# A nanobody against an aromatic surface of a colicin D immunity domain protein

The problem at this site is how to cover a surface crowded with aromatic rings while satisfying the polar groups scattered among them. The target, a colicin D immunity protein domain-containing protein, presents tyrosines, a histidine and leucines on its helices, next to loops bearing phenylalanines, a methionine and exposed backbone. Burying rings is generally favorable, but a hydroxyl or amide that loses its water needs a new partner.

Target sequence: MNKRIKLERYILKEYQAKDSQTFLYQLNYEFYFDKEKFSILLNNCNSLAKEYHEFGKSDNYDEVVKSLLAIFEHTLYLFFVHFVENDMFTISNYGKDLTATDVSDYYLQIRDITEKIIL

Starting nanobody: QVQLVESGGGLVQPGGSLRLSCAASGITLRNVVVGWYRQAPGKQRELVARSFLTFPAIYADSVKGRFTISRDNDKSTVYLQMNSLKPEDTAVYYCNIRFPPKSTREPSDSWGQGTQVTVSS

This is the structural model for those sequences.
């Protein structure tokens, strides 16, 4: 029970992207994809899906899942925009520690979580 | 080259409203981080509002609920709607665009010339 509430608050904080230590703030405003932070995000989303399957929907379920899906859709959009020749947005560490294989693996994890989190 | 021109500043009484505009040329705003900063005399320039795509805009605590950042991508224009103005809002307001680094460079910023907002009874 308390684990689910902590995970929900974590997702909502990431969605706000106001704290400079969140993954999404760094992606949006520092143009940097922090792989460790994103891996933590994915792991927490998997844990939250397990909590929902075991205990059902919380009072916050709709808001949290909407926010999580927005984070995922946005991340995938920015992966796409990075390769658009006439667009100014780029991910600064792509081609350094963030590889094409990482991006494709992240997409598959996002799809898997999306399928699990929707009840 | 990217150029930013602010307008809409002026003298207003406390409790009044102003709408600032920033005309951007040489850039498409769709996937661009935009913002408004302000600088009062003798103080450092501070963030007022920042916006990127459809995510919630970031506001300074001192303006939250009173100011709204928006944009019109077709007109290449950024706006700041300022309501319930207070004397402490008196400053030069600057439009900002933040660019991703190319290769190993730090993110860079482009600024307008600024527009004066004075809130005085």
């Amino acid at each position: 029970m308390n684990k689910r509430i902590k995970l929900e608050r974590y997702i909502l904080k990431e969605y706000q992207a106001k704290d400079s230590q969140t993954f999404l703030y760094q992606l949006n405003y520092e143009f940097y994809f922090d792989k460790e932070k994103f891996s933590i995000l994915l792991n927490n989303c998997n844990s939250l899906a397990k909590e929902y399957h075991e205990f059902g929907k919380s009072d916050n379920y709709d808001e949290v899942v909407k926010s999580l899906l927005a984070i995922f859709e946005h991340t995938l959009y920015l992966f796409f925009v990075h390769f658009v020749e006439n667009d100014m947005f780029t991910i600064s560490n792509y081609g350094k520690d963030l590889t094409a294989t990482d991006v494709s693996d992240y997409y598959l994890q996002i799809r898997d979580i999306t399928e699990k989190i929707i009840l | 080259q990217v150029q930013l021109v602010e307008s809409g500043g002026g003298l207003v009484q406390p409790g009044g409203s102003l709408r600032l505009s920033c005309a951007a040329s040489g850039i498409t705003l769709r996937n661009v981080v935009v913002g408004w900063y302000r600088q009062a005399p003798g103080k450092q320039r501070e963030l007022v509002a920042r916006s990127f795509l459809t995510f919630p805009a970031i506001y300074a605590d001192s303006v939250k609920g009173r100011f709204t950042i928006s944009r019109d991508n077709d007109k290449s224009t950024v706006y700041l709607q300022m309501n319930s103005l207070k004397p402490e809002d008196t400053a030069v307001y600057y439009c900002n665009i933040r660019f991703p680094p190319k290769s190993t460079r730090e993110p860079s910023d482009s600024w307008g010339q600024g527009t004066q907002v004075t809130v005085s009874s």

All structures and binding changes here are computational predictions, and none was measured at the bench. Numbering runs sequentially along each chain, with no antibody scheme. Target residues are always labelled as such, and all others are the binder's. Each variant is built on the working design, the best one so far, and compared with it.

## CDR2 and the target helices

The first variant, Arg50→His with Leu53→Phe, is predicted to bind less avidly than the starting design. Arg50 hydrogen-bonds to target Tyr25 and lies against target Tyr29, whereas histidine keeps only the packing. Phe53 retains the leucine's contact with target Tyr77 and adds target His74. The missing hydrogen bond is a plausible cost, though the two mutations cannot be separated, and neither is kept.

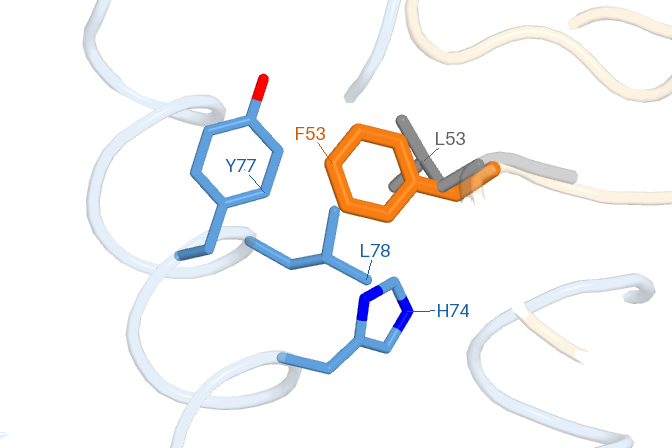
Leu53→Phe beside target His74, Tyr77 and Leu78, with the old side chain in gray, the new one in orange and target residues in blue. Throughout, dashed lines are the polar contacts of just the one model drawn; only those that persist from model to model count as bonds in the text.

When you put Leu53→Asn into the binder, predicted affinity holds. The side chain trades target Tyr77 for target His74, and Asn31 slips away from target Val81. This position apparently need not be hydrophobic, but with nothing gained, leucine stays.

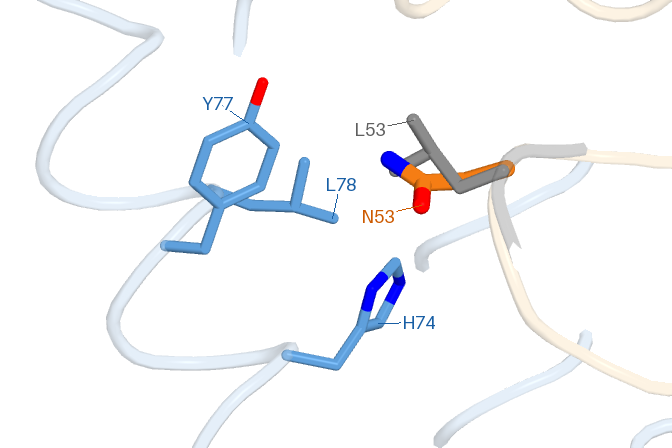
Leu53→Asn with target His74, Tyr77 and Leu78.

Against the working design, the variant with Tyr59→Gln in CDR2 and Ser103→Gly in CDR3 ties on computed affinity. Tyr59 only grazes target Lys18, Ser103 has no lasting partner, and neither replacement finds one. Little seems to be at stake in these side chains, and the starting sequence stands.

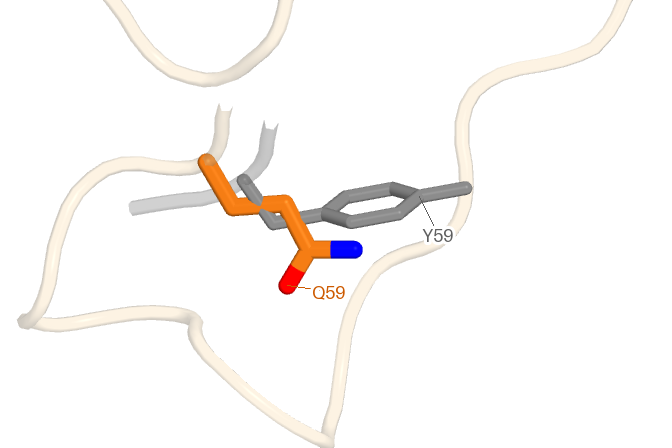
Tyr59→Gln, with no target residue near enough to draw.

The Arg50→Lys variant is predicted to bind more avidly, and it becomes the working design. Lysine makes the same hydrogen bond to target Tyr25 and the same contact with target Tyr29, while Pro101 leaves target Phe31. The contacts do not explain the gain. Perhaps a compact amine fits beside these tyrosines more easily than a broad guanidinium.

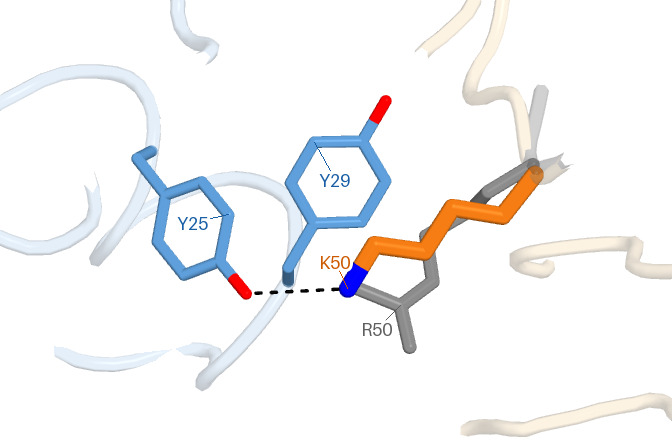
Arg50→Lys beside target Tyr25 and Tyr29.

Put Lys50→Val and the CDR3 mutation Phe99→Leu into the binder, and modelled affinity falls. Valine still touches target Tyr29 but cannot hydrogen-bond to target Tyr25, while Leu99 takes over the phenylalanine's contact with target Met88. As with histidine, suspicion falls on the lost bond at position 50, although the second mutation may contribute.

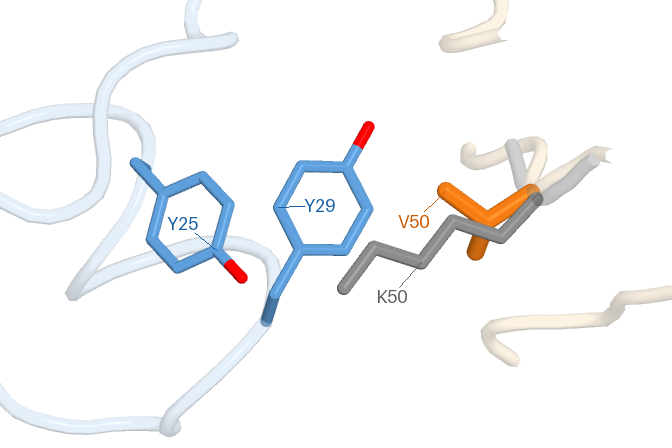
Lys50→Val beside target Tyr25 and Tyr29.

## The CDR1 edge and the nonpolar side chains of CDR2

Against the working design, the Ile27→Glu variant loses on predicted affinity. This CDR1 isoleucine rests on target Met88, and glutamate finds no stable partner. Phe99 also loses its hold on that methionine. A carboxylate is a poor match for a greasy thioether side chain, though contacts shift in both CDR1 and CDR3, so the cost may be spread across them.

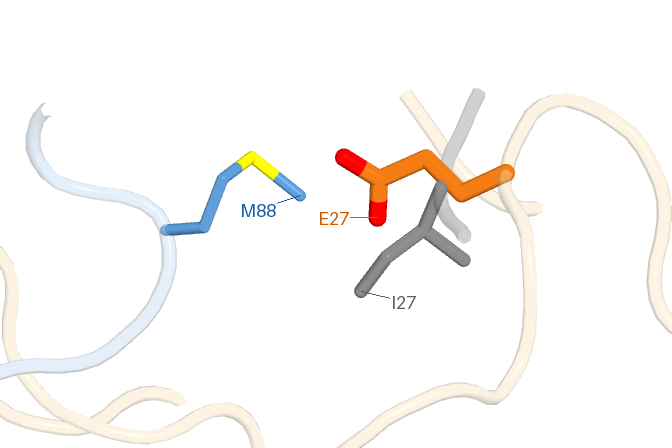
Ile27→Glu near target Met88.

The Ile58→Tyr variant is expected to bind less avidly than the working design. Isoleucine, in CDR2, nestles against target Lys18, Tyr25 and Tyr29, whereas tyrosine merely brushes the lysine and target Tyr29. The long, flat ring probably cannot settle where the branched side chain does, even among aromatic neighbors.

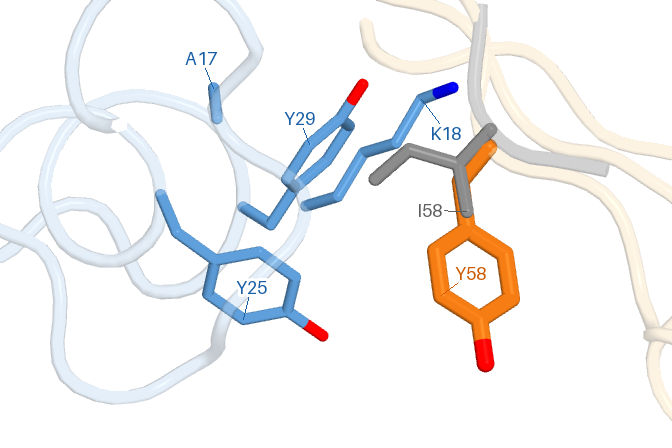
Ile58→Tyr with target Ala17, Lys18, Tyr25 and Tyr29.

When you put Phe52→Ser into the binder, predicted affinity falls sharply. The phenyl ring sits among target Asn28, Tyr29, His74, Leu78 and Phe89, bridging the helices and a loop. Serine replaces all that packing with a hydrogen bond to target Asn28. New bonds also form from Thr54 to target His74 and from the Tyr59 backbone to target Lys18, but they apparently cannot repay the loss of so much buried surface.

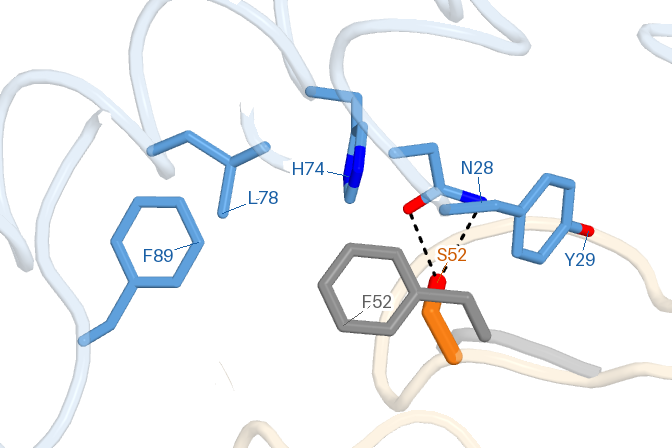
Phe52→Ser among target Asn28, Tyr29, His74, Leu78 and Phe89.

Against the working design, the variant with Phe55→Met in CDR2 and Pro107→Ile in CDR3 wins on computed affinity, and both mutations are carried forward. Methionine keeps target Tyr15 and His74 but gives up target Leu24, and isoleucine lies on target Phe31 as proline did.

Around them, Leu53 reaches target His74, the Tyr59 backbone bonds to target Lys18 and Pro101 returns to target Phe31, while some contacts with target Asp87, Met88 and Thr90 lapse. More flexible residues may let the loops seat differently, but neither mutation can be credited alone.

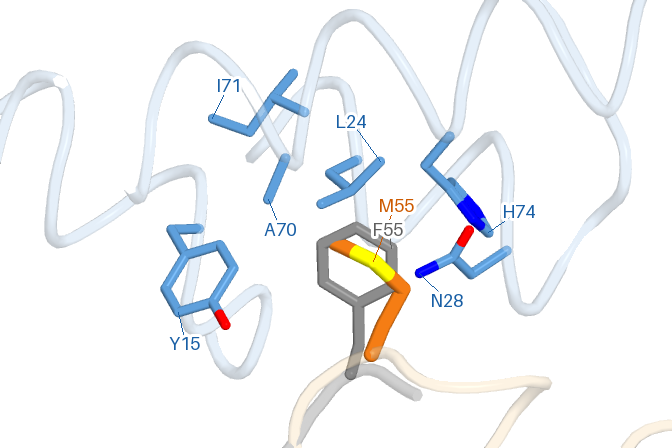
Phe55→Met with target Tyr15, Leu24, Asn28, Ala70, Ile71 and His74.

## Where the helices meet the target loops

The variant with Tyr59→Ser and Ser103→Asp is predicted to bind about as well as the working design, and is set aside. The bond from position 59 to target Lys18 survives, as a backbone interaction can. Ser103, which by now hydrogen-bonds to target Asp87, loses that partner on becoming aspartate. Like charges may be keeping apart, but the pair of mutations carries no evident net cost.

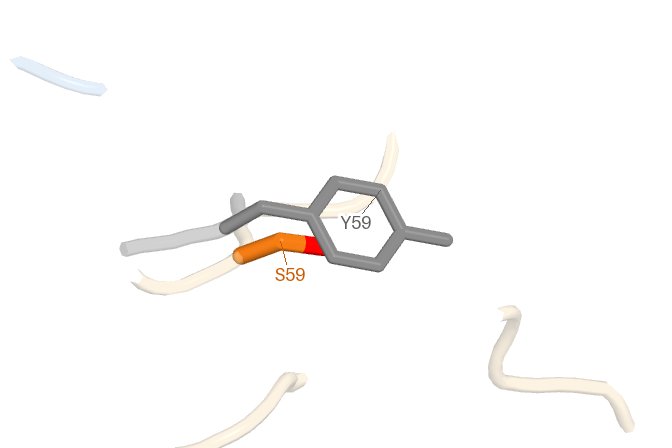
Tyr59→Ser, with no target residue within drawing distance.

With Phe52→Ala and the CDR3 mutation Pro100→Val in the binder, modelled affinity falls. Alanine still touches target Asn28 and Tyr29 but no longer reaches target His74, Leu78 or Phe89. Val100 keeps target Phe31 and exchanges target Phe89 for packing and a backbone hydrogen bond with target Thr90. Given the serine result, the missing ring at 52 is the likelier culprit.

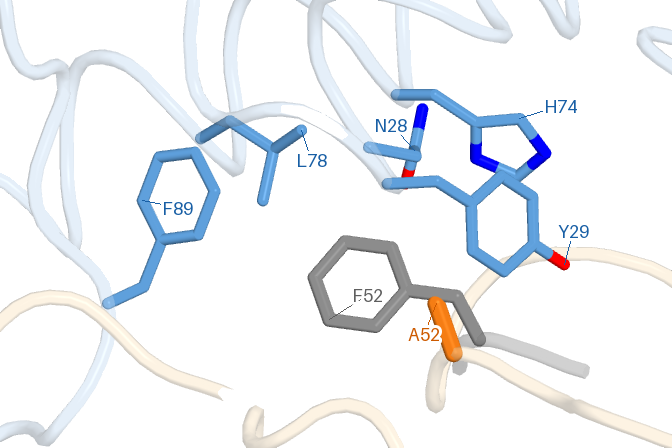
Phe52→Ala among target Asn28, Tyr29, His74, Leu78 and Phe89.

Against the working design, the variant with Thr28→Ser and Lys50→Pro loses heavily on predicted affinity. The CDR1 threonine has only a glancing contact with target Met88 to give up. Proline stays on target Tyr29 but forfeits both the hydrogen bond and the packing with target Tyr25. It also lacks a backbone NH and may distort the strand leading into CDR2, which could account for the size of the loss.

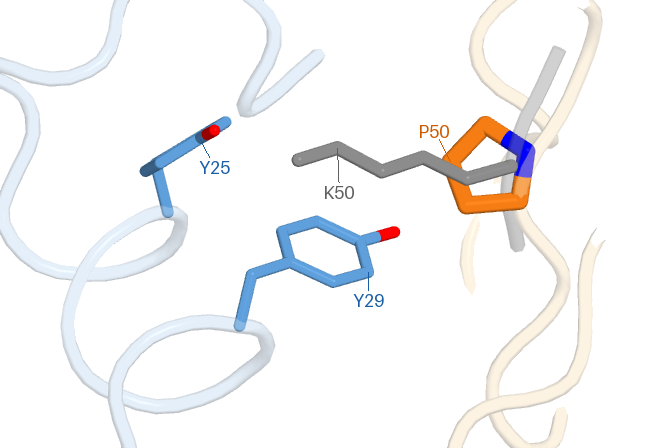
Lys50→Pro beside target Tyr25 and Tyr29.

The variant with Phe52→Tyr and Phe99→Ser is expected to bind less avidly than the working design. Tyrosine keeps target Asn28, His74 and Leu78, but trades target Tyr29 and Phe89 for target Phe31. Position 99 only skims target Phe31 before and after. The added hydroxyl may push the ring out of its seat, though an effect of Ser99 cannot be excluded.

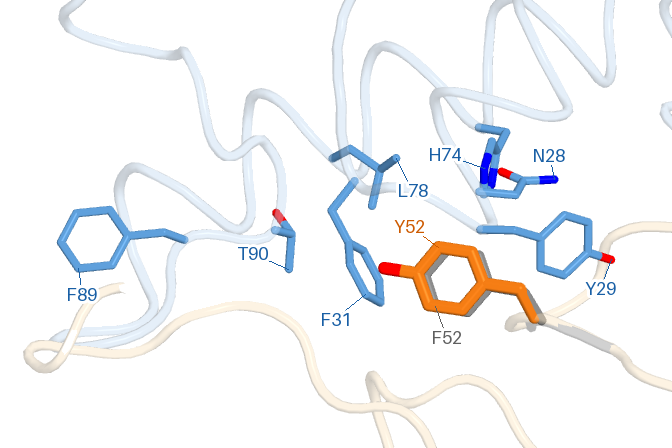
Phe52→Tyr with target Asn28, Tyr29, Phe31, His74, Leu78, Phe89 and Thr90.

## CDR1 and CDR3 along the target loops

When you put Val33→Met and Pro100→Leu into the binder, computed affinity holds. Val33, in CDR1, touches target Tyr29 and Phe31, and methionine keeps only the tyrosine. Leu100 stays on target Phe31, moves from target Phe89 to target Thr90 and Ser92, and pairs its backbone with those of target Met88 and Thr90. Pro101 loses contacts next door, so gains and losses may cancel. Neither mutation is kept.

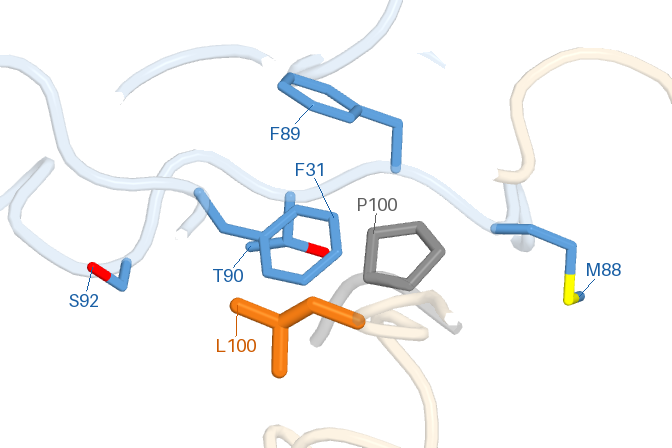
Pro100→Leu with target Phe31, Met88, Phe89, Thr90 and Ser92.

Against the working design, the Asn31→Ala variant ties on predicted affinity. This CDR1 position gives up a hydrogen bond to target Tyr77 and gains a nonpolar contact with target Phe89. Either the bond is worth little or the new packing makes up for it, and asparagine remains.

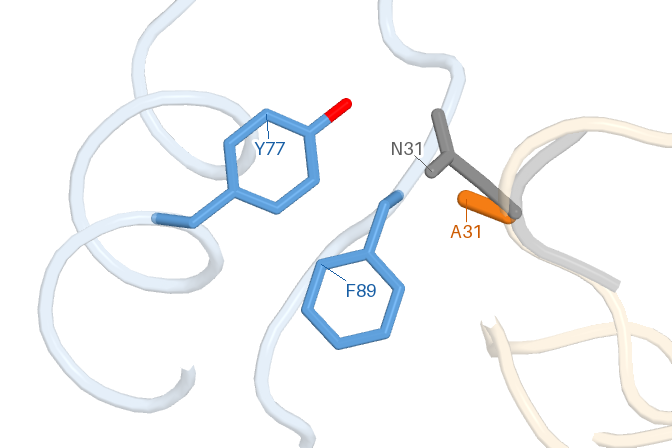
Asn31→Ala near target Tyr77 and Phe89.

The Val33→Phe variant is predicted to bind far less avidly than the working design. Like methionine, phenylalanine keeps target Tyr29 and loses target Phe31, so that contact alone is unlikely to explain the drop. Pro100 also leaves target Phe89, Pro101 leaves target Phe31, and Tyr59 loses its backbone bond to target Lys18. A rigid ring may wedge the surfaces apart where methionine can bend aside.

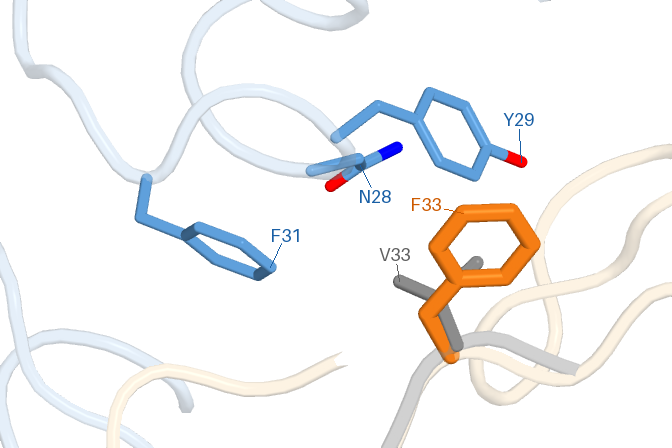
Val33→Phe beside target Asn28, Tyr29 and Phe31.

Put Asn31→Pro and Pro100→Asp into the binder, and modelled affinity holds. Pro31 touches target Met88 in place of the bond to target Tyr77. Asp100 keeps target Phe31, leaves target Phe89 and, like leucine, pairs with the backbone of target Met88 and Thr90. Lys102 gains hydrogen bonds to target His82 and Asp87 as Pro101 changes partners. The rearrangement brings no net benefit, and the working design is unchanged.

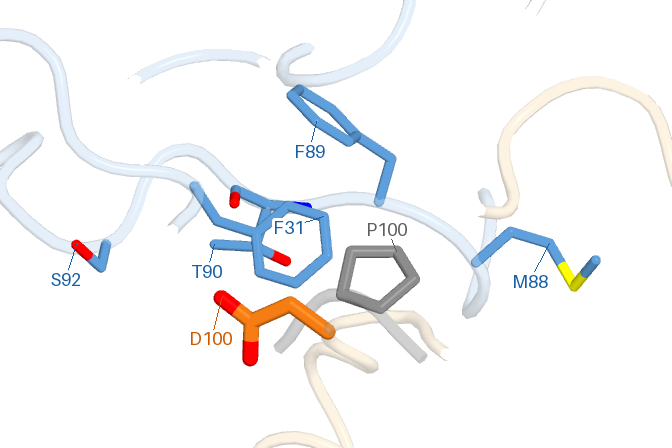
Pro100→Asp with target Phe31, Met88, Phe89, Thr90 and Ser92.

Against the working design, the Pro100→Ser variant wins on predicted affinity and is adopted. Serine leaves target Phe89 but keeps target Phe31, pairs its backbone with that of target Met88, and hydrogen-bonds through its hydroxyl to target Thr90. Pro101 loses its former contacts, while Ile27 regains target Met88 and Asn31 regains target Val81 and Asp87.

Leucine and aspartate also allow backbone pairing, so the small hydroxyl side chain may be what distinguishes serine. That remains an inference, because valine, leucine and aspartate each come with a second mutation.

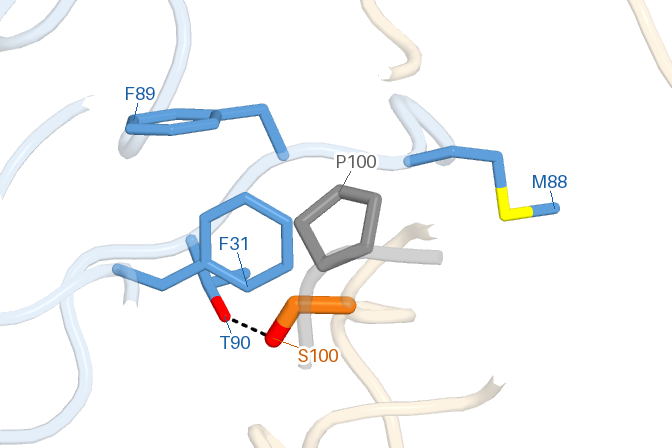
Pro100→Ser with target Phe31, Met88, Phe89 and Thr90.

## The whole interface

The best design of the run carries Arg50→Lys, Phe55→Met, Pro100→Ser and Pro107→Ile. It is predicted to bind far better than the starting nanobody, and its interface is modelled with confidence.

Final sequence: QVQLVESGGGLVQPGGSLRLSCAASGITLRNVVVGWYRQAPGKQRELVAKSFLTMPAIYADSVKGRFTISRDNDKSTVYLQMNSLKPEDTAVYYCNIRFSPKSTREISDSWGQGTQVTVSS

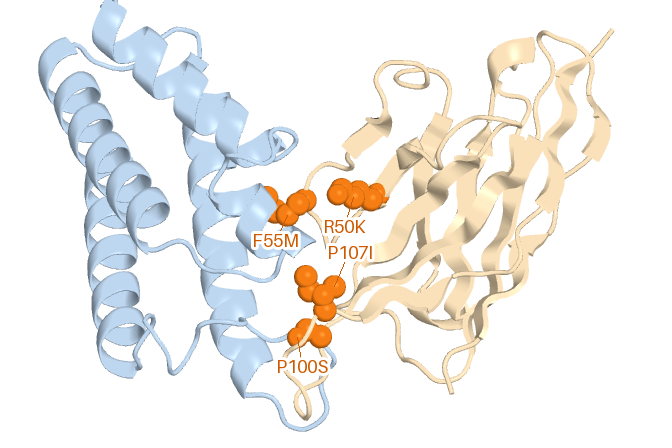
The final complex, with the target in pale blue, the binder in pale orange and the side chains that differ from the start as orange spheres.

The predictions favor a binder anchored by CDR2. They call for phenylalanine at 52 to bridge target Tyr29, His74, Leu78 and Phe89, lysine at 50 to hydrogen-bond to target Tyr25, and compact, branched side chains at 58 and at 33 in CDR1 to fit against target Tyr29. Along the target loops, they favor a hydrophobic residue at 27 beside target Met88, and serine at 100 to bond with target Met88 and Thr90. Met55 and Ile107 are supported as a pair.

Positions 31, 53, 59 and 103 appear more forgiving. The changes to avoid, on these predictions, are removing the ring at 52 or probably even adding a hydroxyl to it, placing bulky aromatics at 33 or 58, putting a carboxylate at 27, and giving 50 a residue that fails to bond to target Tyr25, especially proline. On this surface, added hydrogen bonds seem to help only when the central packing stays intact.